# Shaping a minibinder against a CIA30 family protein

The target was a CIA30 family protein from Rhodobacterales, possibly a single domain of it: MQSITAFTWRYAADTVMGGVSTGRGWVEDGVLRLQGTVSTANNGGFIQIRADLPHGLSGDAVHLRVRGNGERYFVHLRSIHSTRPWLSYRAGFDTGPEWAEVTLPLGAFSPSRDPLPAQIRAEDVRSIGIVAYGRDHDADVRVSHIGV

The starting design was a helical minibinder of 76 residues: GLEKFVEEILYLLFMKYERNPKYGEAINVLADKMDDPEELKKLVKKVEGKSEEEIIKFLIKFTKEELEEIAKKLNQ

In silico complex, binder last:
Amino acid sequence: MQSITAFTWRYAADTVMGGVSTGRGWVEDGVLRLQGTVSTANNGGFIQIRADLPHGLSGDAVHLRVRGNGERYFVHLRSIHSTRPWLSYRAGFDTGPEWAEVTLPLGAFSPSRDPLPAQIRAEDVRSIGIVAYGRDHDADVRVSHIGV
Amino acid sequence: GLEKFVEEILYLLFMKYERNPKYGEAINVLADKMDDPEELKKLVKKVEGKSEEEIIKFLIKFTKEELEEIAKKLNQ
């Protein structure tokens, strides 16, 4: 497990394209925070924070140390095979109010579309995103460590 | 660079529209089209010299118009 401080994180929301979600993504006291109000109005419905992983991950799973507000969030992975950013692998996870480890087996990630390989290898991963997506809800998720 | 910026905006737009039932399979068709480097280069060339705000506005219009045209063809 590596601290999230080993990476450079960038926030984005649907407001860049006319959505109305509000929020913020930042690192504070060794903790990655993604917080806001997700709205599906104007065909929006996401806020996210993403980092490059130039050396990929190891093992057969994404491990997260997380806590949140009881909502469901998603990990989006891009690999060396993601020749375009819309070619990604996705898996969801639930949160509770206490810090816990979440394990997302790489085999449980679904490719967004062809021509992505059906299975993603940890060493091929090049980007990871934490995403609040797909419905009206308040987002409040914290991540301290990521790893395989 | 400019091409990566265009790609990231298209990614966000595709994520925005993929849940809209009006555009069902049209999203997949447009994404397949934009996977083609020649098609992406044509789009990037159309936005050369524009500010970031102008590029985003252009790509919003482009994506909506393409999805509507593709959806129309799919319903024929």

The binder's first helix lay across target Met17, Phe46, Tyr133 and a loop bearing Pro85 and Trp86. Its second helix also met that loop. Target Arg78, Arg84, Arg90 and Arg113 supplied positive charge.

All structures and outcomes here were computed, so they describe predicted interface quality, untested by experiment. Each variant made replacements in the template, the best binder so far, and was compared with it.

## 1. Arg19Phe + Thr63Val

Binder Arg19 rested on target Tyr133 and Gly134 and hydrogen-bonded to the latter's backbone; Thr63 had no steady partner. The pair was computed to be roughly neutral, and the template stayed. Phe19 kept the packing without the bond, suggesting that the bond was dispensable.

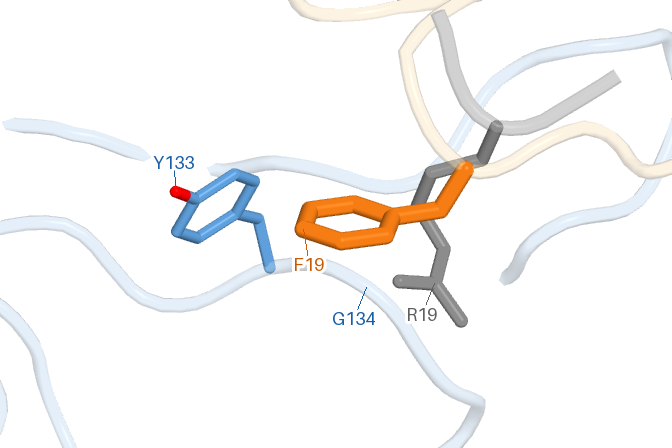
Arg19Phe beside target Tyr133 and Gly134, with the old side chain gray, the new one orange and target residues blue. These views use one predicted model apiece and draw its polar contacts as dashes; the text follows the consensus of the predictions, so the two can differ.

## 2. Glu7Phe + Leu12Lys + Ala31Lys

Binder Glu7 formed a salt bridge with target Arg84 and touched Pro85 and Trp86. Leu12 lay against target Met17 and Phe46, and Ala31 against Arg113. The combination was computed to be unfavorable and was dropped. No reliable placement emerged. Lysine plausibly suited neither a greasy patch nor an arginine neighbor, though the effects could not be separated.

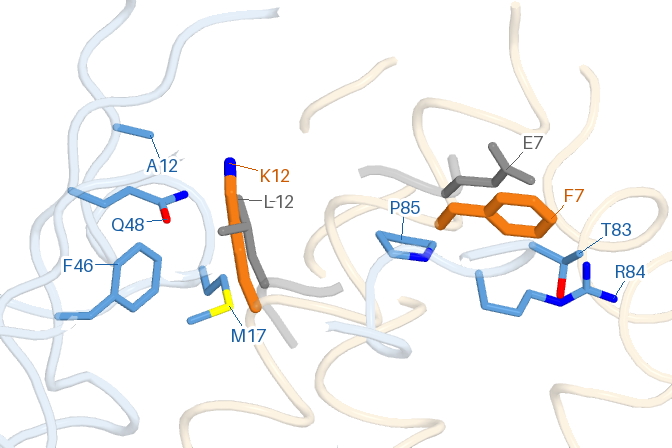
Leu12Lys and Glu7Phe near target Met17, Phe46, Arg84 and Pro85.

## 3. Glu18Lys

Binder Glu18 paired with target Arg90 and hydrogen-bonded to Tyr133. Reversing its charge was computed to be unfavorable, leaving the template in place. The binding position became uncertain, probably because repulsion replaced the attraction to Arg90.

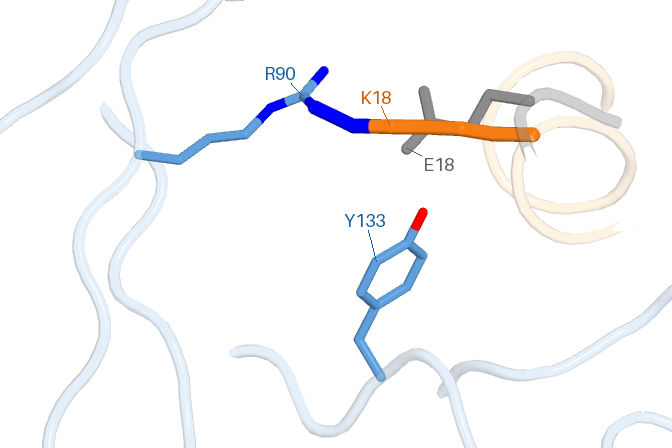
Glu18Lys with target Arg90 and Tyr133.

## 4. Leu10Tyr

Binder Leu10 sat against target Trp86. Tyrosine was computed to be unfavorable here and was not kept. The model could not place this binder with confidence; perhaps the longer, rigid ring did not fit beside the tryptophan.

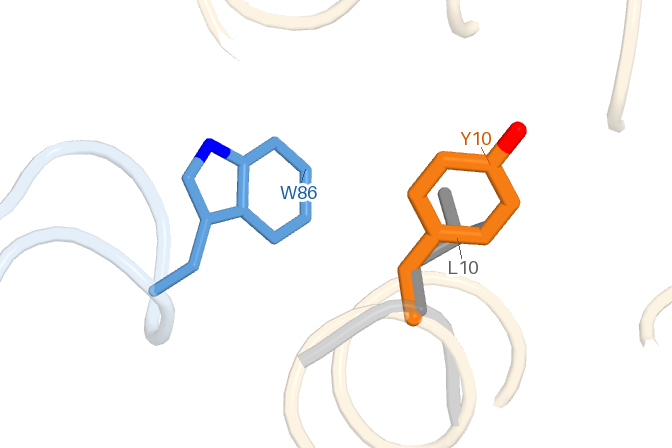
Leu10Tyr next to target Trp86.

## 5. Glu7Lys + Met15Ile

Binder Glu7 held its salt bridge to target Arg84, while Met15 reached Phe46 and Tyr133. Together the replacements were computed to be strongly unfavorable and were discarded. No dependable pose remained. Lysine may have repelled Arg84, or the branched isoleucine may have lacked methionine's flexible reach.

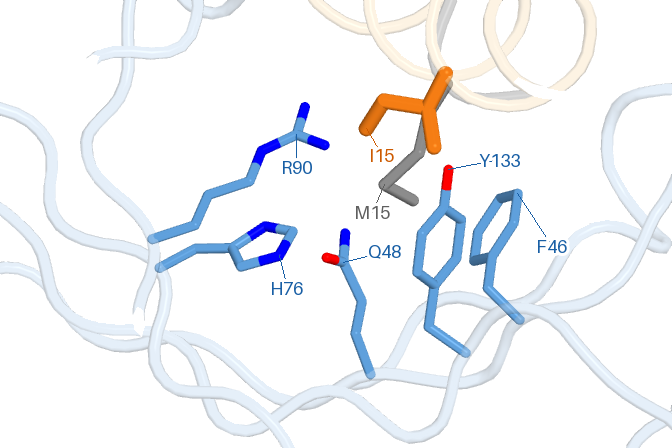
Met15Ile near target Phe46, His76 and Tyr133, with the variant overlaid on the template's pose.

## 6. Glu7Gln + Lys16Arg + Asp35Met

Binder Glu7 paired with target Arg84, and Lys16 touched Met17 and Asn43. Asp35 paired with target Arg113 and hydrogen-bonded to Trp86 and, through its backbone, Arg84. This variant was computed to be strongly favorable and became the template.

Gln7 packed against target Arg84 and Pro85. Arg16 added a hydrogen bond to the target Met17 backbone and contact with Gly18. Met35 kept the backbone bond and settled against target Arg84, Leu87 and Pro115. Better packing and the new bond apparently outweighed the lost salt bridges, but this variant could not apportion credit.

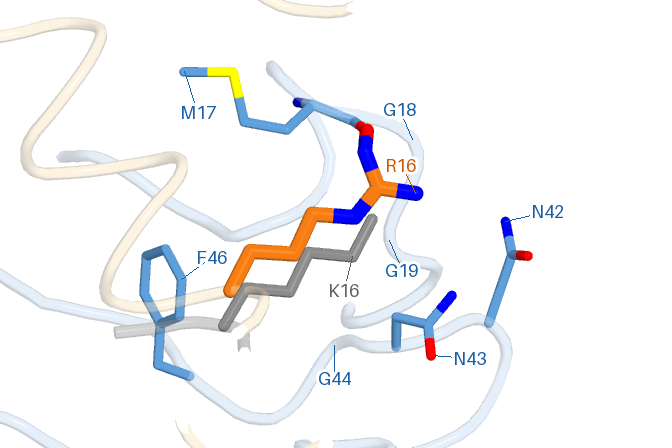
Lys16Arg among target Met17, Gly18, Asn42 and Asn43.

## 7. Arg16Leu + Met34Tyr

Binder Arg16 bonded to the target Met17 backbone; Met34 touched Trp86 and made a backbone bond to Arg84. The change was computed to be unfavorable, so the template stood. Leu16 packed against target Asp14, Met17, Gly44 and Phe46, and Tyr34 still met Trp86. Both hydrogen bonds vanished, however, and either loss may have mattered.

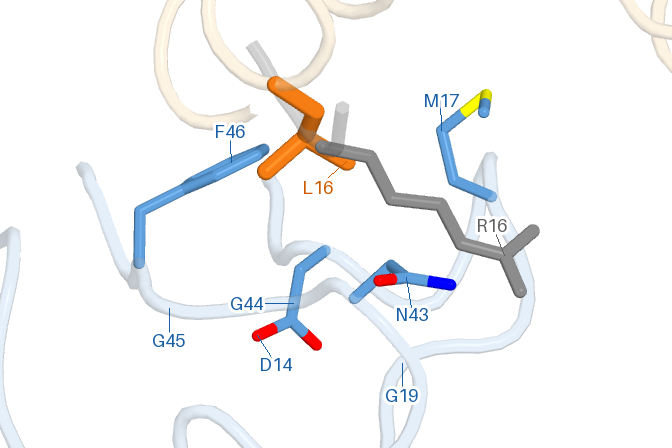
Arg16Leu with target Asp14, Met17, Gly44 and Phe46.

## 8. Tyr11Phe + Tyr17Ser + Ala31Glu

Binder Tyr11 hydrogen-bonded to target Gln48 and lay on Pro85 and Trp86. Binder Tyr17 touched target Asn43, and Ala31 touched Arg113. Computed to be unfavorable, the trio was set aside. Phe11 lost the bond and Ser17 had no steady contact, while Glu31 gained a salt bridge to Arg113. That added charge pair was evidently not enough.

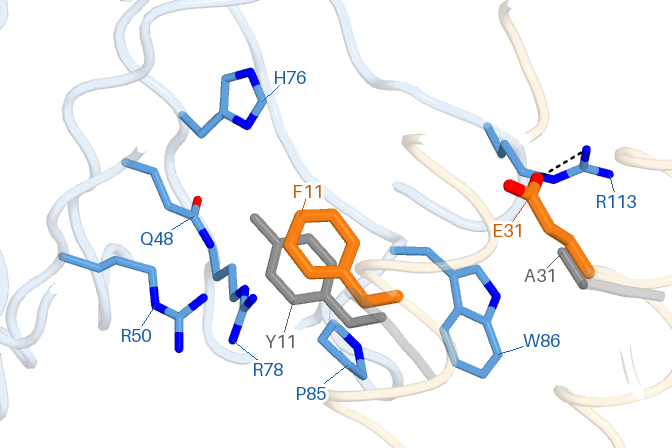
Tyr11Phe and Ala31Glu near target Gln48, Pro85, Trp86 and Arg113.

## 9. Arg16Ile + Met34Glu + Leu40Asp

Binder Arg16 engaged target Met17, Gly18 and Asn43, while Met34 met Trp86 and Arg84, and Leu40 leaned on Arg84. The set was computed to be unfavorable and went no further. Glu34 kept its partners, Asp40 only grazed Arg84, and Ile16 packed broadly without hydrogen bonding. As with Leu16, the target's exposed backbone may have missed a donor, though other replacements again clouded the comparison.

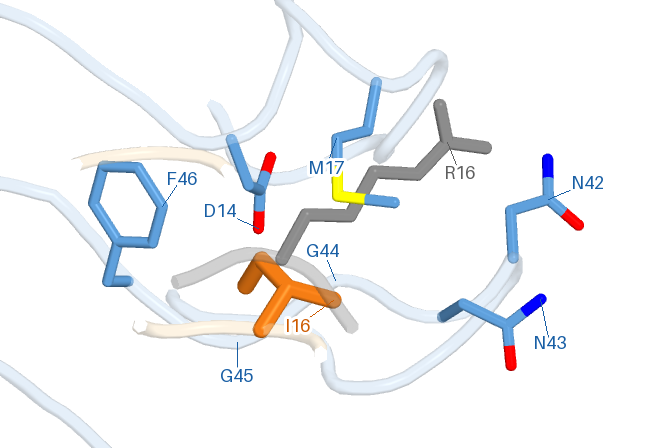
Arg16Ile beside target Asp14, Met17, Asn43 and Phe46.

## 10. Phe14Ile

Binder Phe14 packed against target Trp86. On its own, isoleucine was computed to be unfavorable, and the template was retained. Ile14 still touched Trp86, but binder Glu18 lost its hold on target Tyr133, hinting at a small shift of the helix.

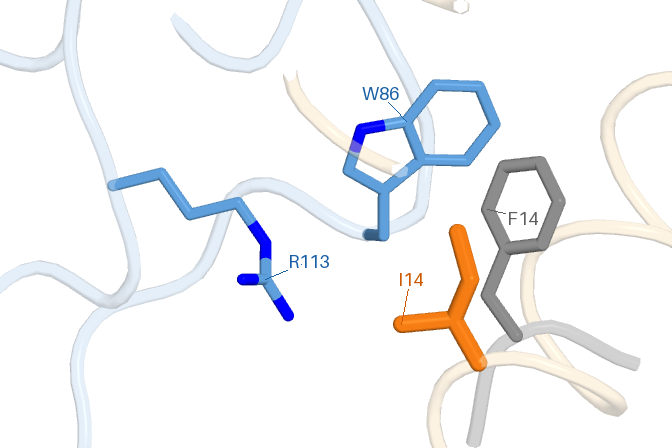
Phe14Ile with target Trp86 and Arg113.

## 11. Phe14Ile + Asn20Ser

The same replacement beside target Trp86 was joined by one at binder Asn20, a loop residue hydrogen-bonded to target Asn43. This pair was computed to be favorable, and both entered the template. Ile14 and Ser20 kept the old partners, so the contacts did not explain the gain. Comparison with variant 10 pointed to Ser20, at least alongside Ile14.

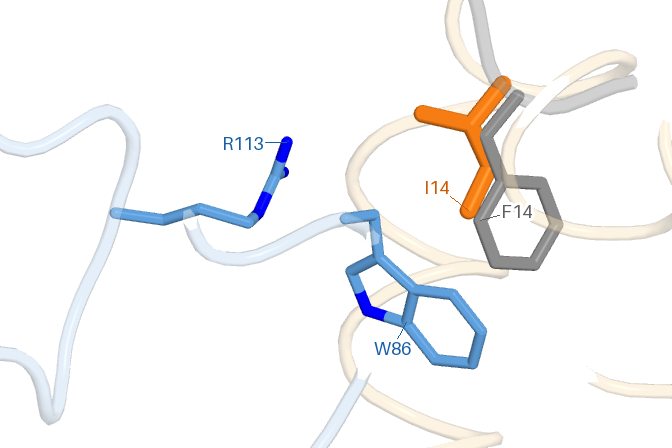
Phe14Ile in this variant, shown with target Trp86 and Arg113.

## 12. Ile56Leu

Binder Ile56, in the fourth helix, touched target Val16. Moving to its isomer was computed to be strongly unfavorable, and isoleucine stayed. No trustworthy pose was found. One contact hardly explained this; the different branching may have disturbed the binder's own packing.

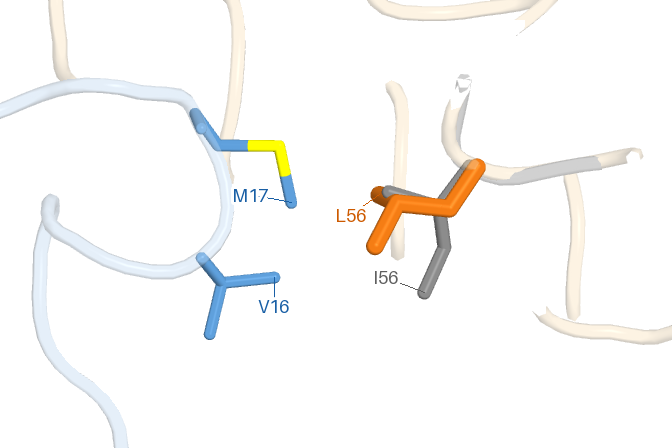
Ile56Leu near target Val16 and Met17, with the variant superimposed on the template's pose.

## 13. Asp32Asn + Met35Tyr

Binder Asp32 no longer had a steady partner, whereas Met35 nestled among target Arg84, Trp86, Leu87 and Pro115. The result was computed to be strongly unfavorable, and neither replacement was kept. Asn32 made no steady contact either. Tyr35 retained the backbone bond but stopped packing on Arg84 and Trp86, suggesting a poorer fit, although Asn32 could also have contributed.

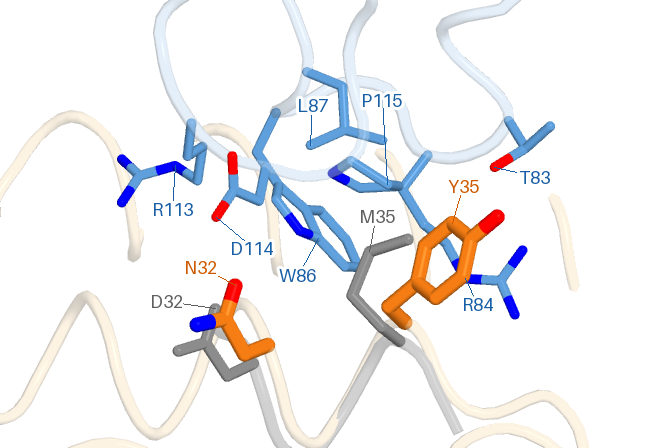
Met35Tyr and Asp32Asn with target Arg84, Trp86, Leu87, Arg113 and Pro115.

## 14. Tyr11Ala

Binder Tyr11 still bonded to target Gln48 and rested on Pro85 and Trp86. Trimming it to alanine was computed to be favorable, giving a new template. Ala11 kept both packing partners without the bond. The ring may have crowded this spot, a problem that Phe11 in variant 8 would not have relieved.

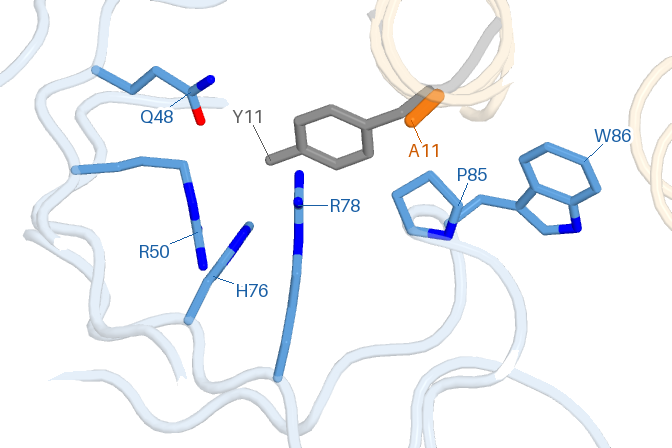
Tyr11Ala near target Gln48, His76, Pro85 and Trp86.

## 15. Ile9Val + Glu18Gln + Asn28Lys

Binder Ile9 touched target Met17, Glu18 bridged Arg90 and Arg113 and bonded to Tyr133, and Asn28 bonded to Arg113. These replacements were computed to be strongly unfavorable and were abandoned. The binder had no convincing placement. Removing an acid and adding a base near two arginines was a likely cause, in keeping with variant 3.

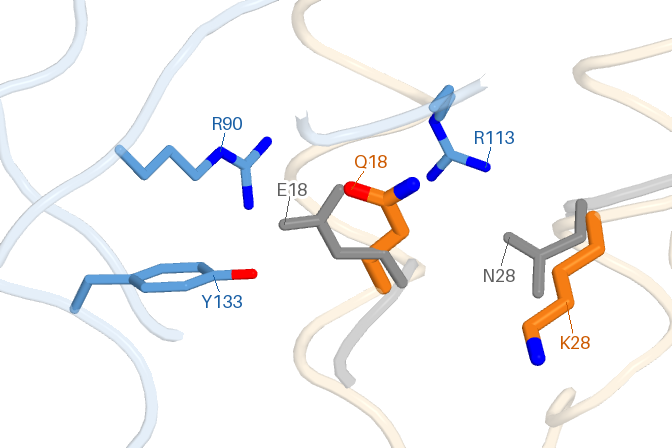
Glu18Gln and Asn28Lys with target Arg90, Arg113 and Tyr133, the variant overlaid on the template's pose.

## 16. Ile9Leu + Arg19Asn

Binder Ile9 lay on target Met17, and Arg19 on Tyr133 and Gly134, bonding to the latter's backbone. Both were carried forward after the pair was computed to be favorable. Leu9 stayed on Met17, and Asn19 hydrogen-bonded to Tyr133. Binder Arg16 also gained a bond to the target Gly18 backbone. The helix may have seated better, through either replacement or both.

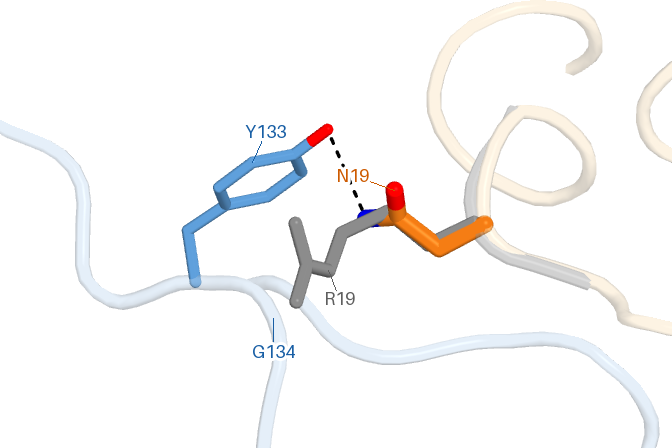
Arg19Asn beside target Tyr133 and Gly134.

## 17. Met35Asp

Binder Met35 packed against target Arg84, Trp86 and Leu87. Restoring the original aspartate was computed to be unfavorable, so methionine remained. Asp35 kept the backbone bond and regained a hydrogen bond to Trp86, but lost the packing. This isolated reversal suggested that methionine's nonpolar contact had contributed to the gain in variant 6.

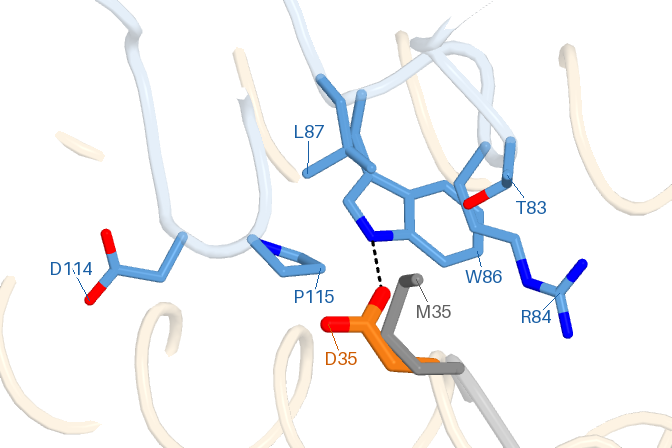
Met35Asp with target Arg84, Trp86, Leu87 and Pro115.

## 18. Glu8Val + Leu40Tyr

Binder Glu8 formed a salt bridge with target Arg78 and touched Pro85; Leu40 only brushed Arg84. The variant was computed to be strongly unfavorable, and the template held. Its pose was unresolved. Losing the salt bridge was a plausible cause, but Tyr40 might also have disrupted the fold.

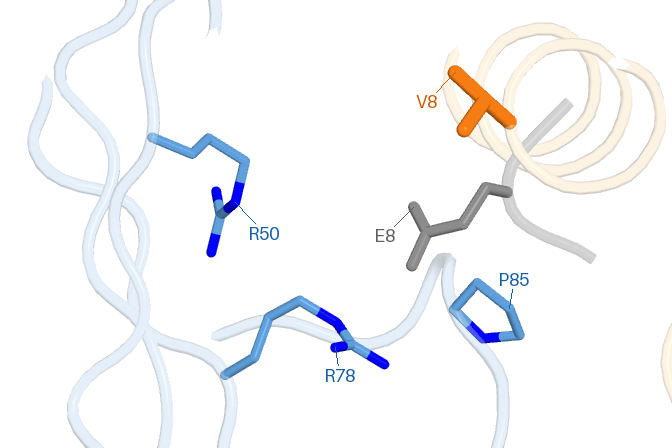
Glu8Val near target Arg50, Arg78 and Pro85.

## The final design

Variant 16 was the best overall, with a confidently predicted interface computed to be far more favorable than the start. It carried Glu7Gln + Ile9Leu + Tyr11Ala + Phe14Ile + Lys16Arg + Arg19Asn + Asn20Ser + Asp35Met.

Its sequence was: GLEKFVQELLALLIMRYENSPKYGEAINVLADKMMDPEELKKLVKKVEGKSEEEIIKFLIKFTKEELEEIAKKLNQ

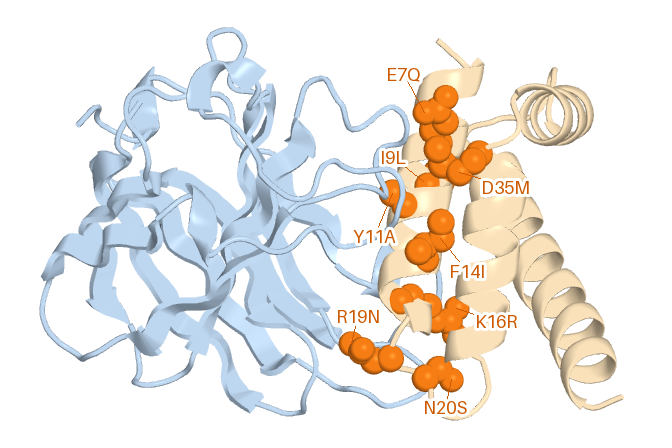
The whole final complex, with the target pale blue, the binder pale orange and side chains that differ from the start as orange spheres.

## What the predictions favored

The first helix carried most of the modelled interface. The predictions favored nonpolar binder residues at 9, 12 and 13 against target Met17, Met15 against Phe46 and Tyr133, and Leu10 with a small Ala11 against Trp86. Elsewhere, they favored flexible Met35 against the Arg84 to Leu87 loop and isoleucine at 56.

The best design also kept binder Glu8 facing target Arg78 and Glu18 facing Arg90 and Arg113, although neutral Gln7 served beside Arg84. Binder Arg16 donated hydrogen bonds to the target backbone, and small polar Asn19 and Ser20 met target Tyr133 and Asn43. Several of these choices were tested only in groups, and Ile14 was favored only together with Ser20.

The clearest things to avoid were lysine at 18, tyrosine at 10, leucine at 56 and aspartate at 35. With less certainty, the predictions also disfavored other new lysines near target arginines, loss of the acid at 8, a nonpolar residue at 16 and an aromatic ring at 35.